A phenylalanine, set between a proline and a methionine, stands out among the loops that form this site on attacin, an insect antibacterial protein. The binder is a 71-residue helical miniprotein. All structures and binding changes here are computed, with nothing measured at the bench.

Target: MFSLVCLALFVVSASAYPQLHGSTVVNSDRSSAINARLPITGDDKNMLSAVGGLNFDRNKHLQAATAGLAYDNARGHGLSLTDTHIPNFGDKLTAAGHANLFHNDNHDVTANAFVTRNMPSIPQVPNFNTVGGGLDYMYKNRVGASLGVARTPLFDRTDYSATGNLNLFRDRASSLDFNAGFSKSVSPFMRSSSWEPSAGLTFRKYF

Starting binder: DSHLSREERIKKTIKYIEEVIGNIEYLIKLIEEKKNDDSDDAKMYIRVYKWGIELNIKELKELFKELKSLL

In silico complex, binder last:
């Protein structure tokens, strides 16, 4: 309910604020998303923006709604504070940061870190924190690779991920990417997973 | 997993059963470490660890069903 109201407010705001930027996303598994960013204050060196997004499953049911604030600067560093509402599960409040470690004409390396306060609405599950981070590599804005790790102490849980991205097509209004990755979860609350592969195509349309 | 032979699936299922039993033993150890701690935090952790044991018992039942289907 609140998620649909938040989307409606962003859509109405888009018609009143021509500097609103965003994308619609369609994935090969038929999931989709809409994301938006609205500059609030700043310049080309430091910018504070409102951010929001909606994620939908293959049956067009809402999976997640996100809203928050993001700061970014010209050096490639940023901070954000976002709330994500997941229907029938609860809310997640995330404080995140990223820093550009290296950049030249061909290569970009960025480090990221986050802390998430999970606030489930499930009676037997208390609120709990997840801490994580990773590295992102990009070659010529065309080929990307990412590594990530996250730790959830309440469940003695560690999550690992490695992903790759290949931009197949891009113009002013759209892009098509191939993405692939592996993930693994380790916790005494469940058997360890094998590395779980994933692959897909993502189409984005920018506005 | 669909590319695995029947014998490979059996071995993998047995390995998962051993892991799940180990998880239960470890969670019992964590409960024992907190049993004399009367704090509200300790009581909450014990409740969560007991729930973790229940989850592992559910998984163990599913693994035995899987093992029986492969034999």

Each design edits the incumbent, the best binder so far, and is compared with it. Edited residues are always the binder's.

What do Val20Ile, Asn23Ala and Glu59Asp do to affinity? In the first helix, Val20 rests against target Arg191, while Asn23 touches target Pro188 and hydrogen-bonds to the Met190 backbone. Glu59, in the second helix, forms a salt bridge with Arg191.

They lower it, as predicted. Ile20 and Asp59 stay on Arg191, and Ala23 meets Phe189 and Met190. Hydrogen bonds from binder Glu19 to target Ser192 and binder Tyr26 to target Asp156 disappear, but no single cause stands out.

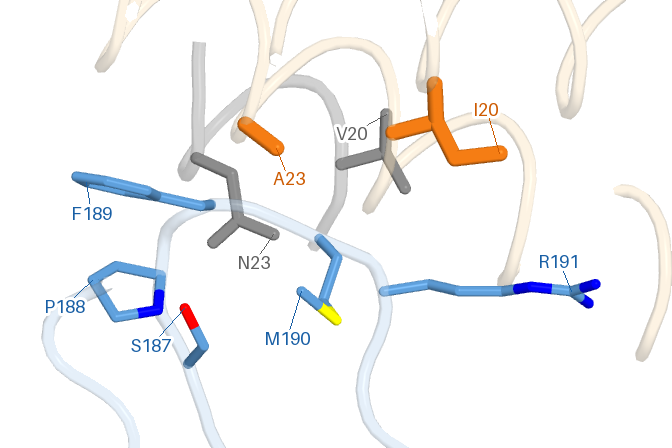
Asn23Ala and Val20Ile near target Pro188 through Arg191, with old side chains gray, new ones orange and target residues blue. The close-ups each come from a single predicted structure, whose polar contacts are dashed; the text counts only contacts that most of the models share.

How does the binder compare after Val48His, Asn56Arg and Leu63Ala, all in the second helix? Val48 nestles among target Pro126, Leu154, Phe155 and Phe189, Asn56 hydrogen-bonds to the Pro188 backbone, and Leu63 grazes Arg191.

It is predicted to bind far worse, with no reliable placement. Polar histidine may suit that greasy patch poorly, and Arg56 could repel Arg191.

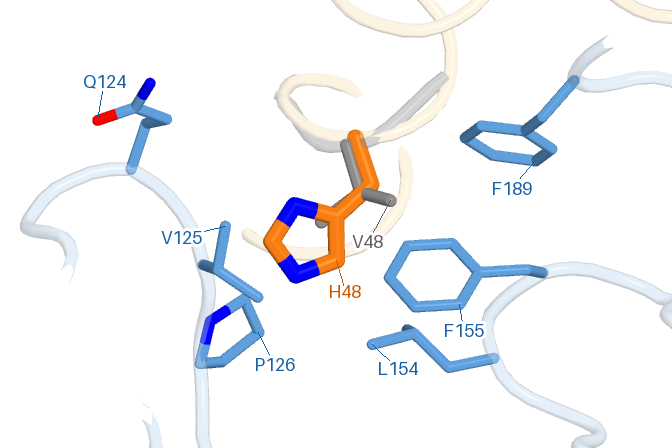
Val48His laid onto the earlier pose, near target Pro126, Leu154, Phe155 and Phe189.

What is the verdict on Leu27Ile, Tyr45Leu, Leu55Ile and Leu63Asp? Leu27 lies against target Pro188 and Phe189, and Tyr45 against Leu154. Leu55 and Leu63 only brush Phe189 and Arg191, respectively.

Strongly detrimental, by prediction, and the binding position becomes uncertain. Isoleucine branches close to the backbone and may fit these helical sites less well than leucine.

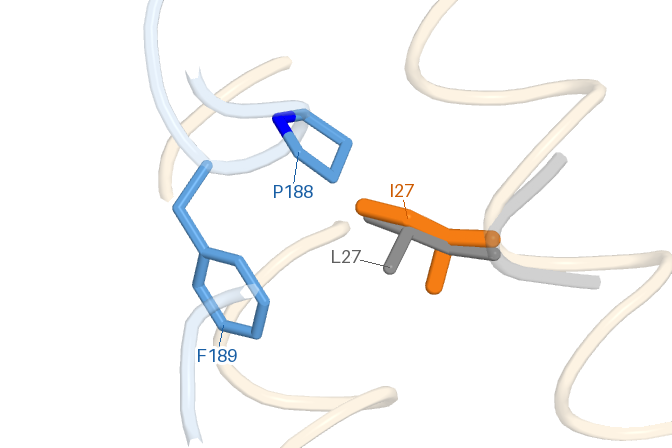
Leu27Ile beside target Pro188 and Phe189.

Which way does binding move with Glu19Leu, Tyr45Glu and Gly52Asn? Glu19 touches target Arg191 and hydrogen-bonds to Ser192, Tyr45 covers Leu154, and Gly52 hardly reaches Phe189.

Steeply downward in the model, which finds no dependable pose. Asn52 may crowd a polar group against the target's aromatic ring, and Leu19 removes an acid near Arg191.

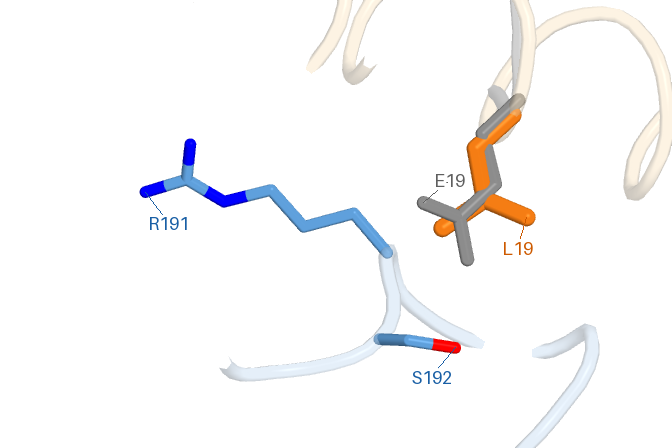
Glu19Leu laid onto the earlier pose, near target Arg191 and Ser192.

Might Tyr16Phe, Glu19Asp, Val20Thr and Glu59Asp make a weaker binder? All the original residues touch target Arg191, with Glu19 also bonding to Ser192.

Yes, a weaker one is expected. Phe16 and Asp59 keep their hold on Arg191, but Thr20 only skims it and Asp19 loses steady contact. Smaller side chains may enclose the arginine less well in this setting.

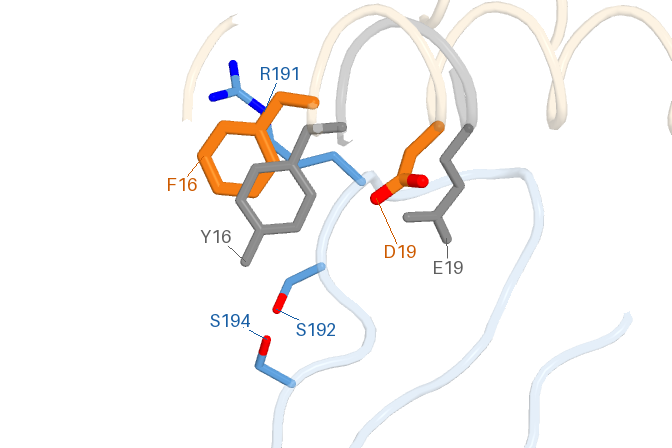
Glu19Asp and Tyr16Phe near target Arg191, Ser192 and Ser194.

In brief, what is the effect of Tyr16Asp, Val20Asn and Asn23Ser? Tyr16 and Val20 flank target Arg191, and Asn23 meets Pro188 and the Met190 backbone.

The predicted effect is very negative. Asp16 still touches Arg191, Asn20 hydrogen-bonds to it, and Ser23 bonds to the Pro188 and Met190 backbones, while binder Glu19 lets go of Ser192. Perhaps these exposed bonds, which compete with water, cannot repay the lost nonpolar surface.

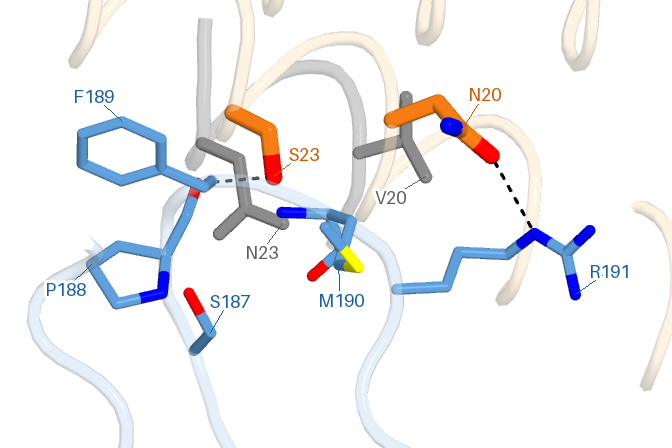
Asn23Ser and Val20Asn beside target Pro188 through Arg191.

What do Leu55Trp, Asn56Phe and Glu59Trp do to affinity? Leu55 sits at the edge of target Phe189, Asn56 bonds to the Pro188 backbone, and Glu59 pairs with Arg191.

They sharply lower predicted affinity, and the binder has no convincing placement. The bulky rings may obstruct the loop while removing its polar partners.

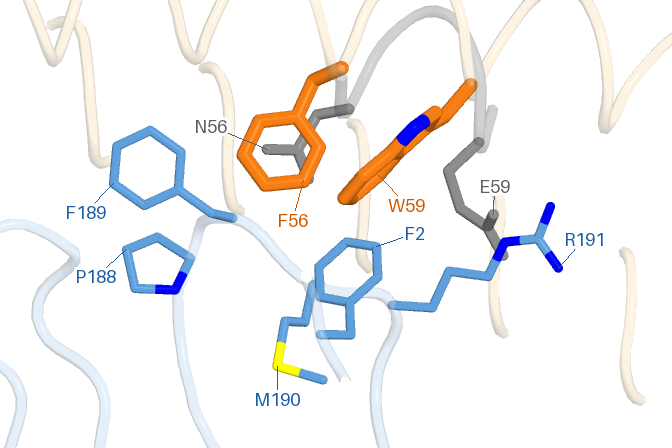
Glu59Trp and Asn56Phe near target Pro188 through Arg191.

How does the binder compare after Glu19Arg, Asn23Trp and Glu59Arg? Both glutamates contact target Arg191, and Asn23 lies along Pro188 and Met190.

Its computed binding is far worse. The binder shifts, taking Trp23 to target Pro123 and Arg59 to Gln124, while Arg19 finds no lasting partner. Charge repulsion from Arg191 and the bulk of tryptophan could both displace it.

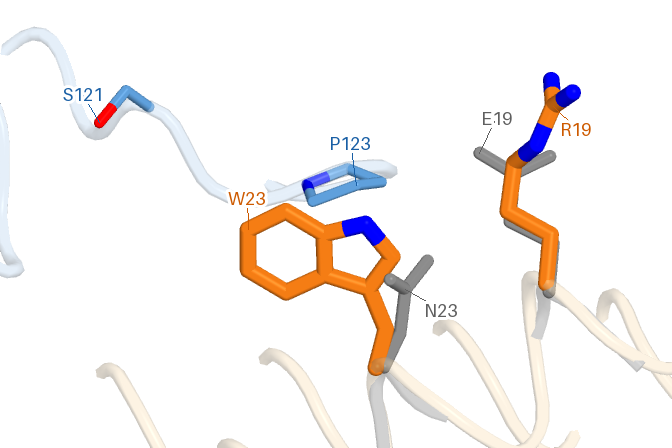
Asn23Trp and Glu19Arg near target Ser121 and Pro123, with the old binder laid onto the new pose.

What is the verdict on Asn23Pro, Gly52Leu and Leu63Tyr? Asn23 bonds to the target's Met190 backbone, while Gly52 and Leu63 make only glancing contact with Phe189 and Arg191, respectively.

Beneficial, by prediction, and this design becomes the incumbent. Pro23 fits against Pro188, Phe189 and Met190, Leu52 reaches Phe155 and Phe189, and Tyr63 hydrogen-bonds to Arg191. Binder Tyr26 and Leu30 also meet Phe189, though Glu19 releases Ser192. Fuller nonpolar packing plausibly outweighs the lost bonds and proline's usual strain on a helix.

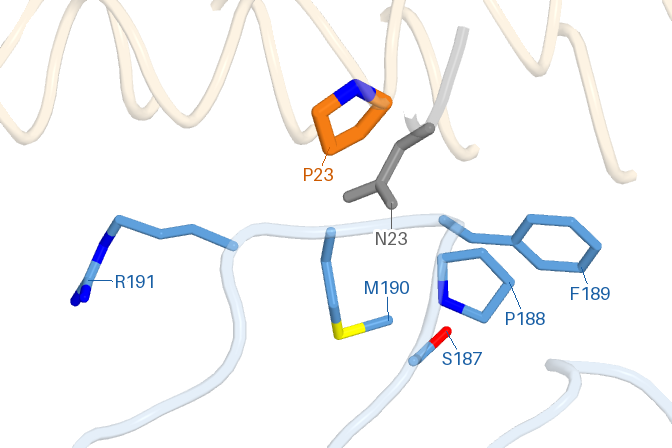
Asn23Pro beside target Pro188, Phe189 and Met190.

Which way does binding move with Tyr16Asn, Leu52Gly and Ile57Leu? Tyr16 leans on target Arg191, Leu52 spans Phe155 and Phe189, and Ile57 has no steady target contact.

Far downward, in the model. Asn16 hydrogen-bonds to Arg191, but neither Gly52 nor Leu57 holds the target. Removing the side chain at 52 probably leaves a gap by the phenylalanines.

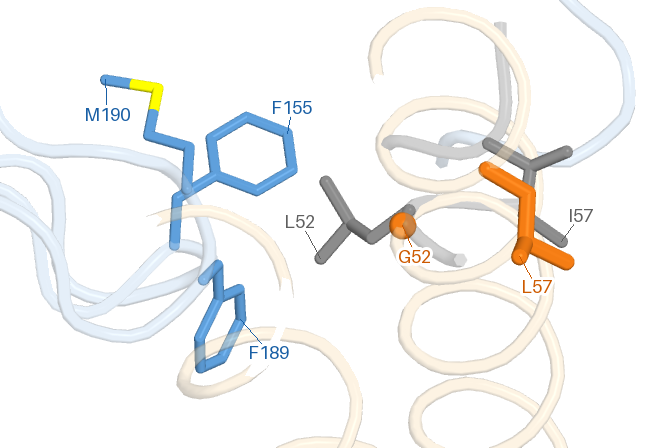
Leu52Gly and Ile57Leu, shown with target Phe155, Phe189 and Met190.

Might Leu52Gly and Ile57Leu, combined instead with Tyr16Asp and Leu30Lys, make a weaker binder? Besides the contacts just described, the incumbent has Leu30 against target Phe189.

Yes, predicted binding is weaker. Asp16 and binder Glu19 form salt bridges with Arg191, while Lys30 and Gly52 lose their contacts. The charge pairs may cushion the lost packing, which could explain the milder drop than in the previous design.

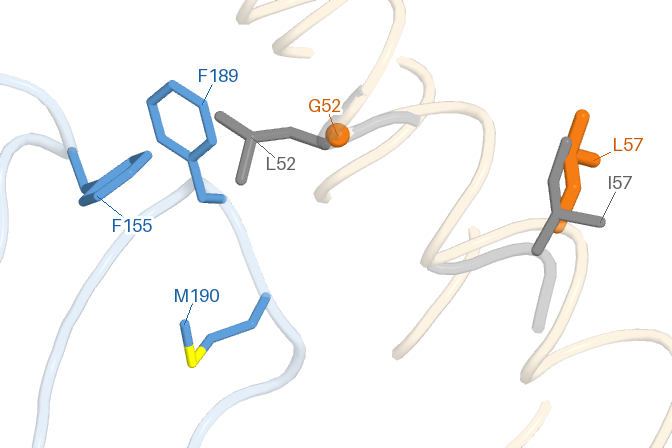
Leu52Gly and Ile57Leu in this design, with target Phe155, Phe189 and Met190.

In brief, what is the effect of Leu30Met, Arg47Gln, Tyr49Arg and Asn56Gln? Leu30 and Tyr49 press on target Phe189, Asn56 now bonds to its backbone, and Arg47 bonds to the Gln124 backbone.

Strongly negative, as computed, with no trustworthy pose. Arg49 puts charge beside a nonpolar ring, and Gln56 may be too long to keep the backbone bond.

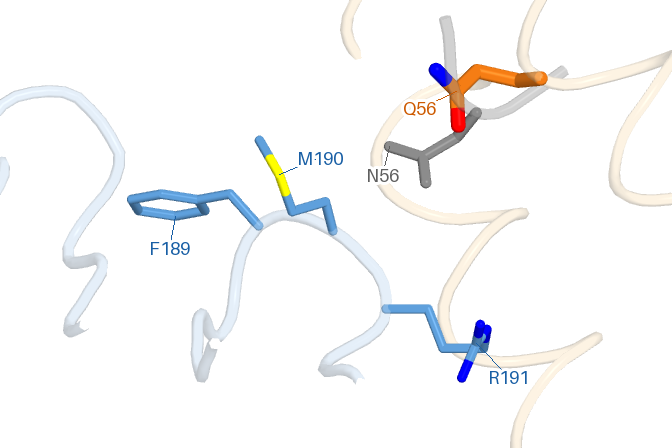
Asn56Gln near target Phe189, Met190 and Arg191.

What do Ser5Thr, Glu19Asp, Val20Thr and Tyr45Lys do to affinity? Ser5 is in a loop clear of the target, Glu19 and Val20 touch target Arg191, and Tyr45 touches Leu154.

They raise predicted affinity, and all pass into the new incumbent. Asp19 stays on Arg191, Thr20 grazes it, and Thr5 and Lys45 have no steady contact. Binder Met44 gains Leu154 and Val48 gains Phe155, while Glu59 loses its salt bridge. These contacts do not clearly explain the gain. Glu19Asp and Val20Thr also appeared in a losing design, so their value may depend on context.

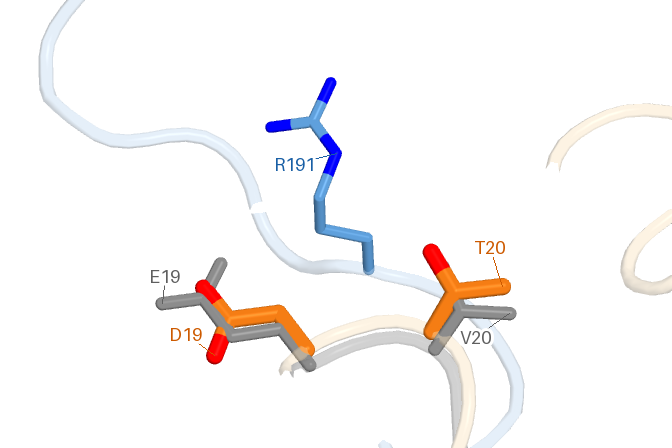
Glu19Asp and Val20Thr beside target Arg191.

How does the binder compare after Asp19Leu, Leu27Arg and Tyr63Asp? Asp19 touches target Arg191, Tyr63 hydrogen-bonds to it, and Leu27 rests on Phe189.

It is expected to bind far worse, and its placement is doubtful. Arg27 likely disrupts the nonpolar seat of Phe189, and Asp63 may be too short to replace tyrosine.

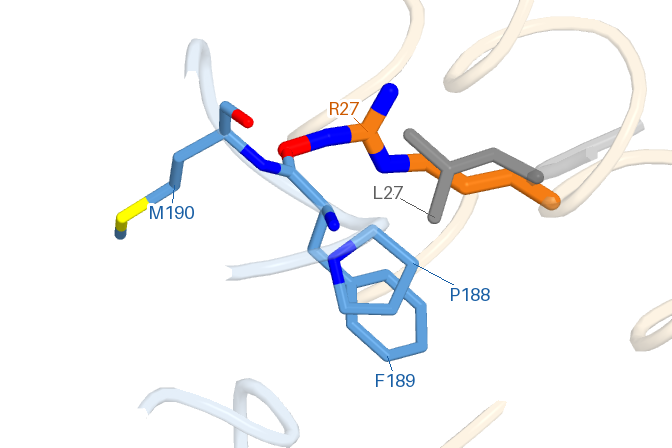
Leu27Arg near target Pro188, Phe189 and Met190.

What is the verdict on Leu30Tyr, Met44Glu, Arg47Tyr and Leu52Met? Leu30 contacts target Phe189, Met44 covers Pro126 and Leu154, Arg47 bonds to Gln124, and Leu52 meets Phe155 and Phe189.

Very detrimental, by prediction. The binder moves, and Tyr30 and Glu44 lose touch with the target, although Tyr47 bonds to Gln124 and Met52 reaches Leu154 as well as both phenylalanines. An acid probably suits the nonpolar surface at 44 poorly.

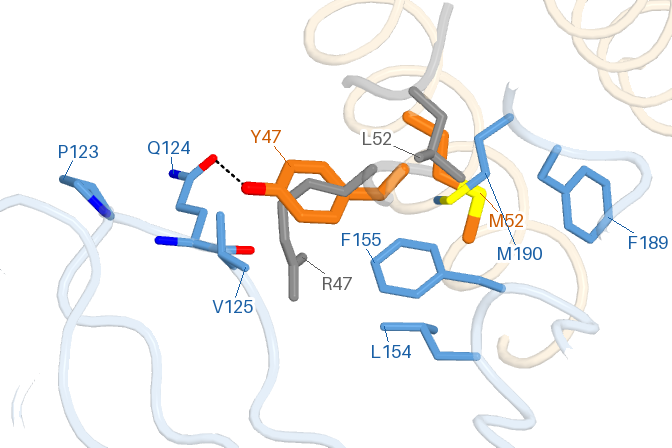
Leu52Met and Arg47Tyr near target Gln124, Leu154, Phe155 and Phe189.

The best design overall carries Ser5Thr, Glu19Asp, Val20Thr, Asn23Pro, Tyr45Lys, Gly52Leu and Leu63Tyr. It is predicted to bind far better than the start, with a confidently modelled interface.

Final binder: DSHLTREERIKKTIKYIEDTIGPIEYLIKLIEEKKNDDSDDAKMKIRVYKWLIELNIKELKEYFKELKSLL

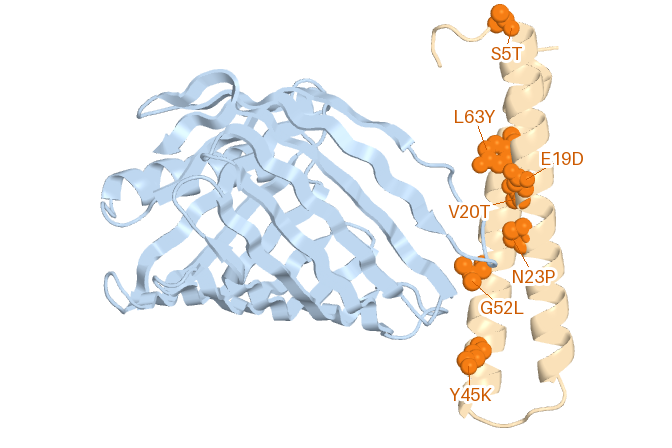
The final complex, with the target pale blue, the binder pale orange and side chains that differ from the start as orange spheres.

What does this target want? The predictions favor a nonpolar cradle for target Phe189, built from binder Pro23, Tyr26, Leu27, Leu30, Tyr49 and Leu52. Binder Met44, Val48 and Trp51 extend that surface over target Ile122, Val125, Pro126, Leu154 and Phe155. Polar groups sit at the rim, where binder Arg47 and Asn56 bond to the target backbone and Tyr16, Asp19 and Tyr63 attend Arg191.

Since edits always came in groups, each preference is an inference. The predictions weigh against charged or polar residues in the nonpolar patch, a return to glycine at 52, bulky rings at 23 or across 55, 56 and 59, positive charge facing Arg191, and trading packing for exposed hydrogen bonds.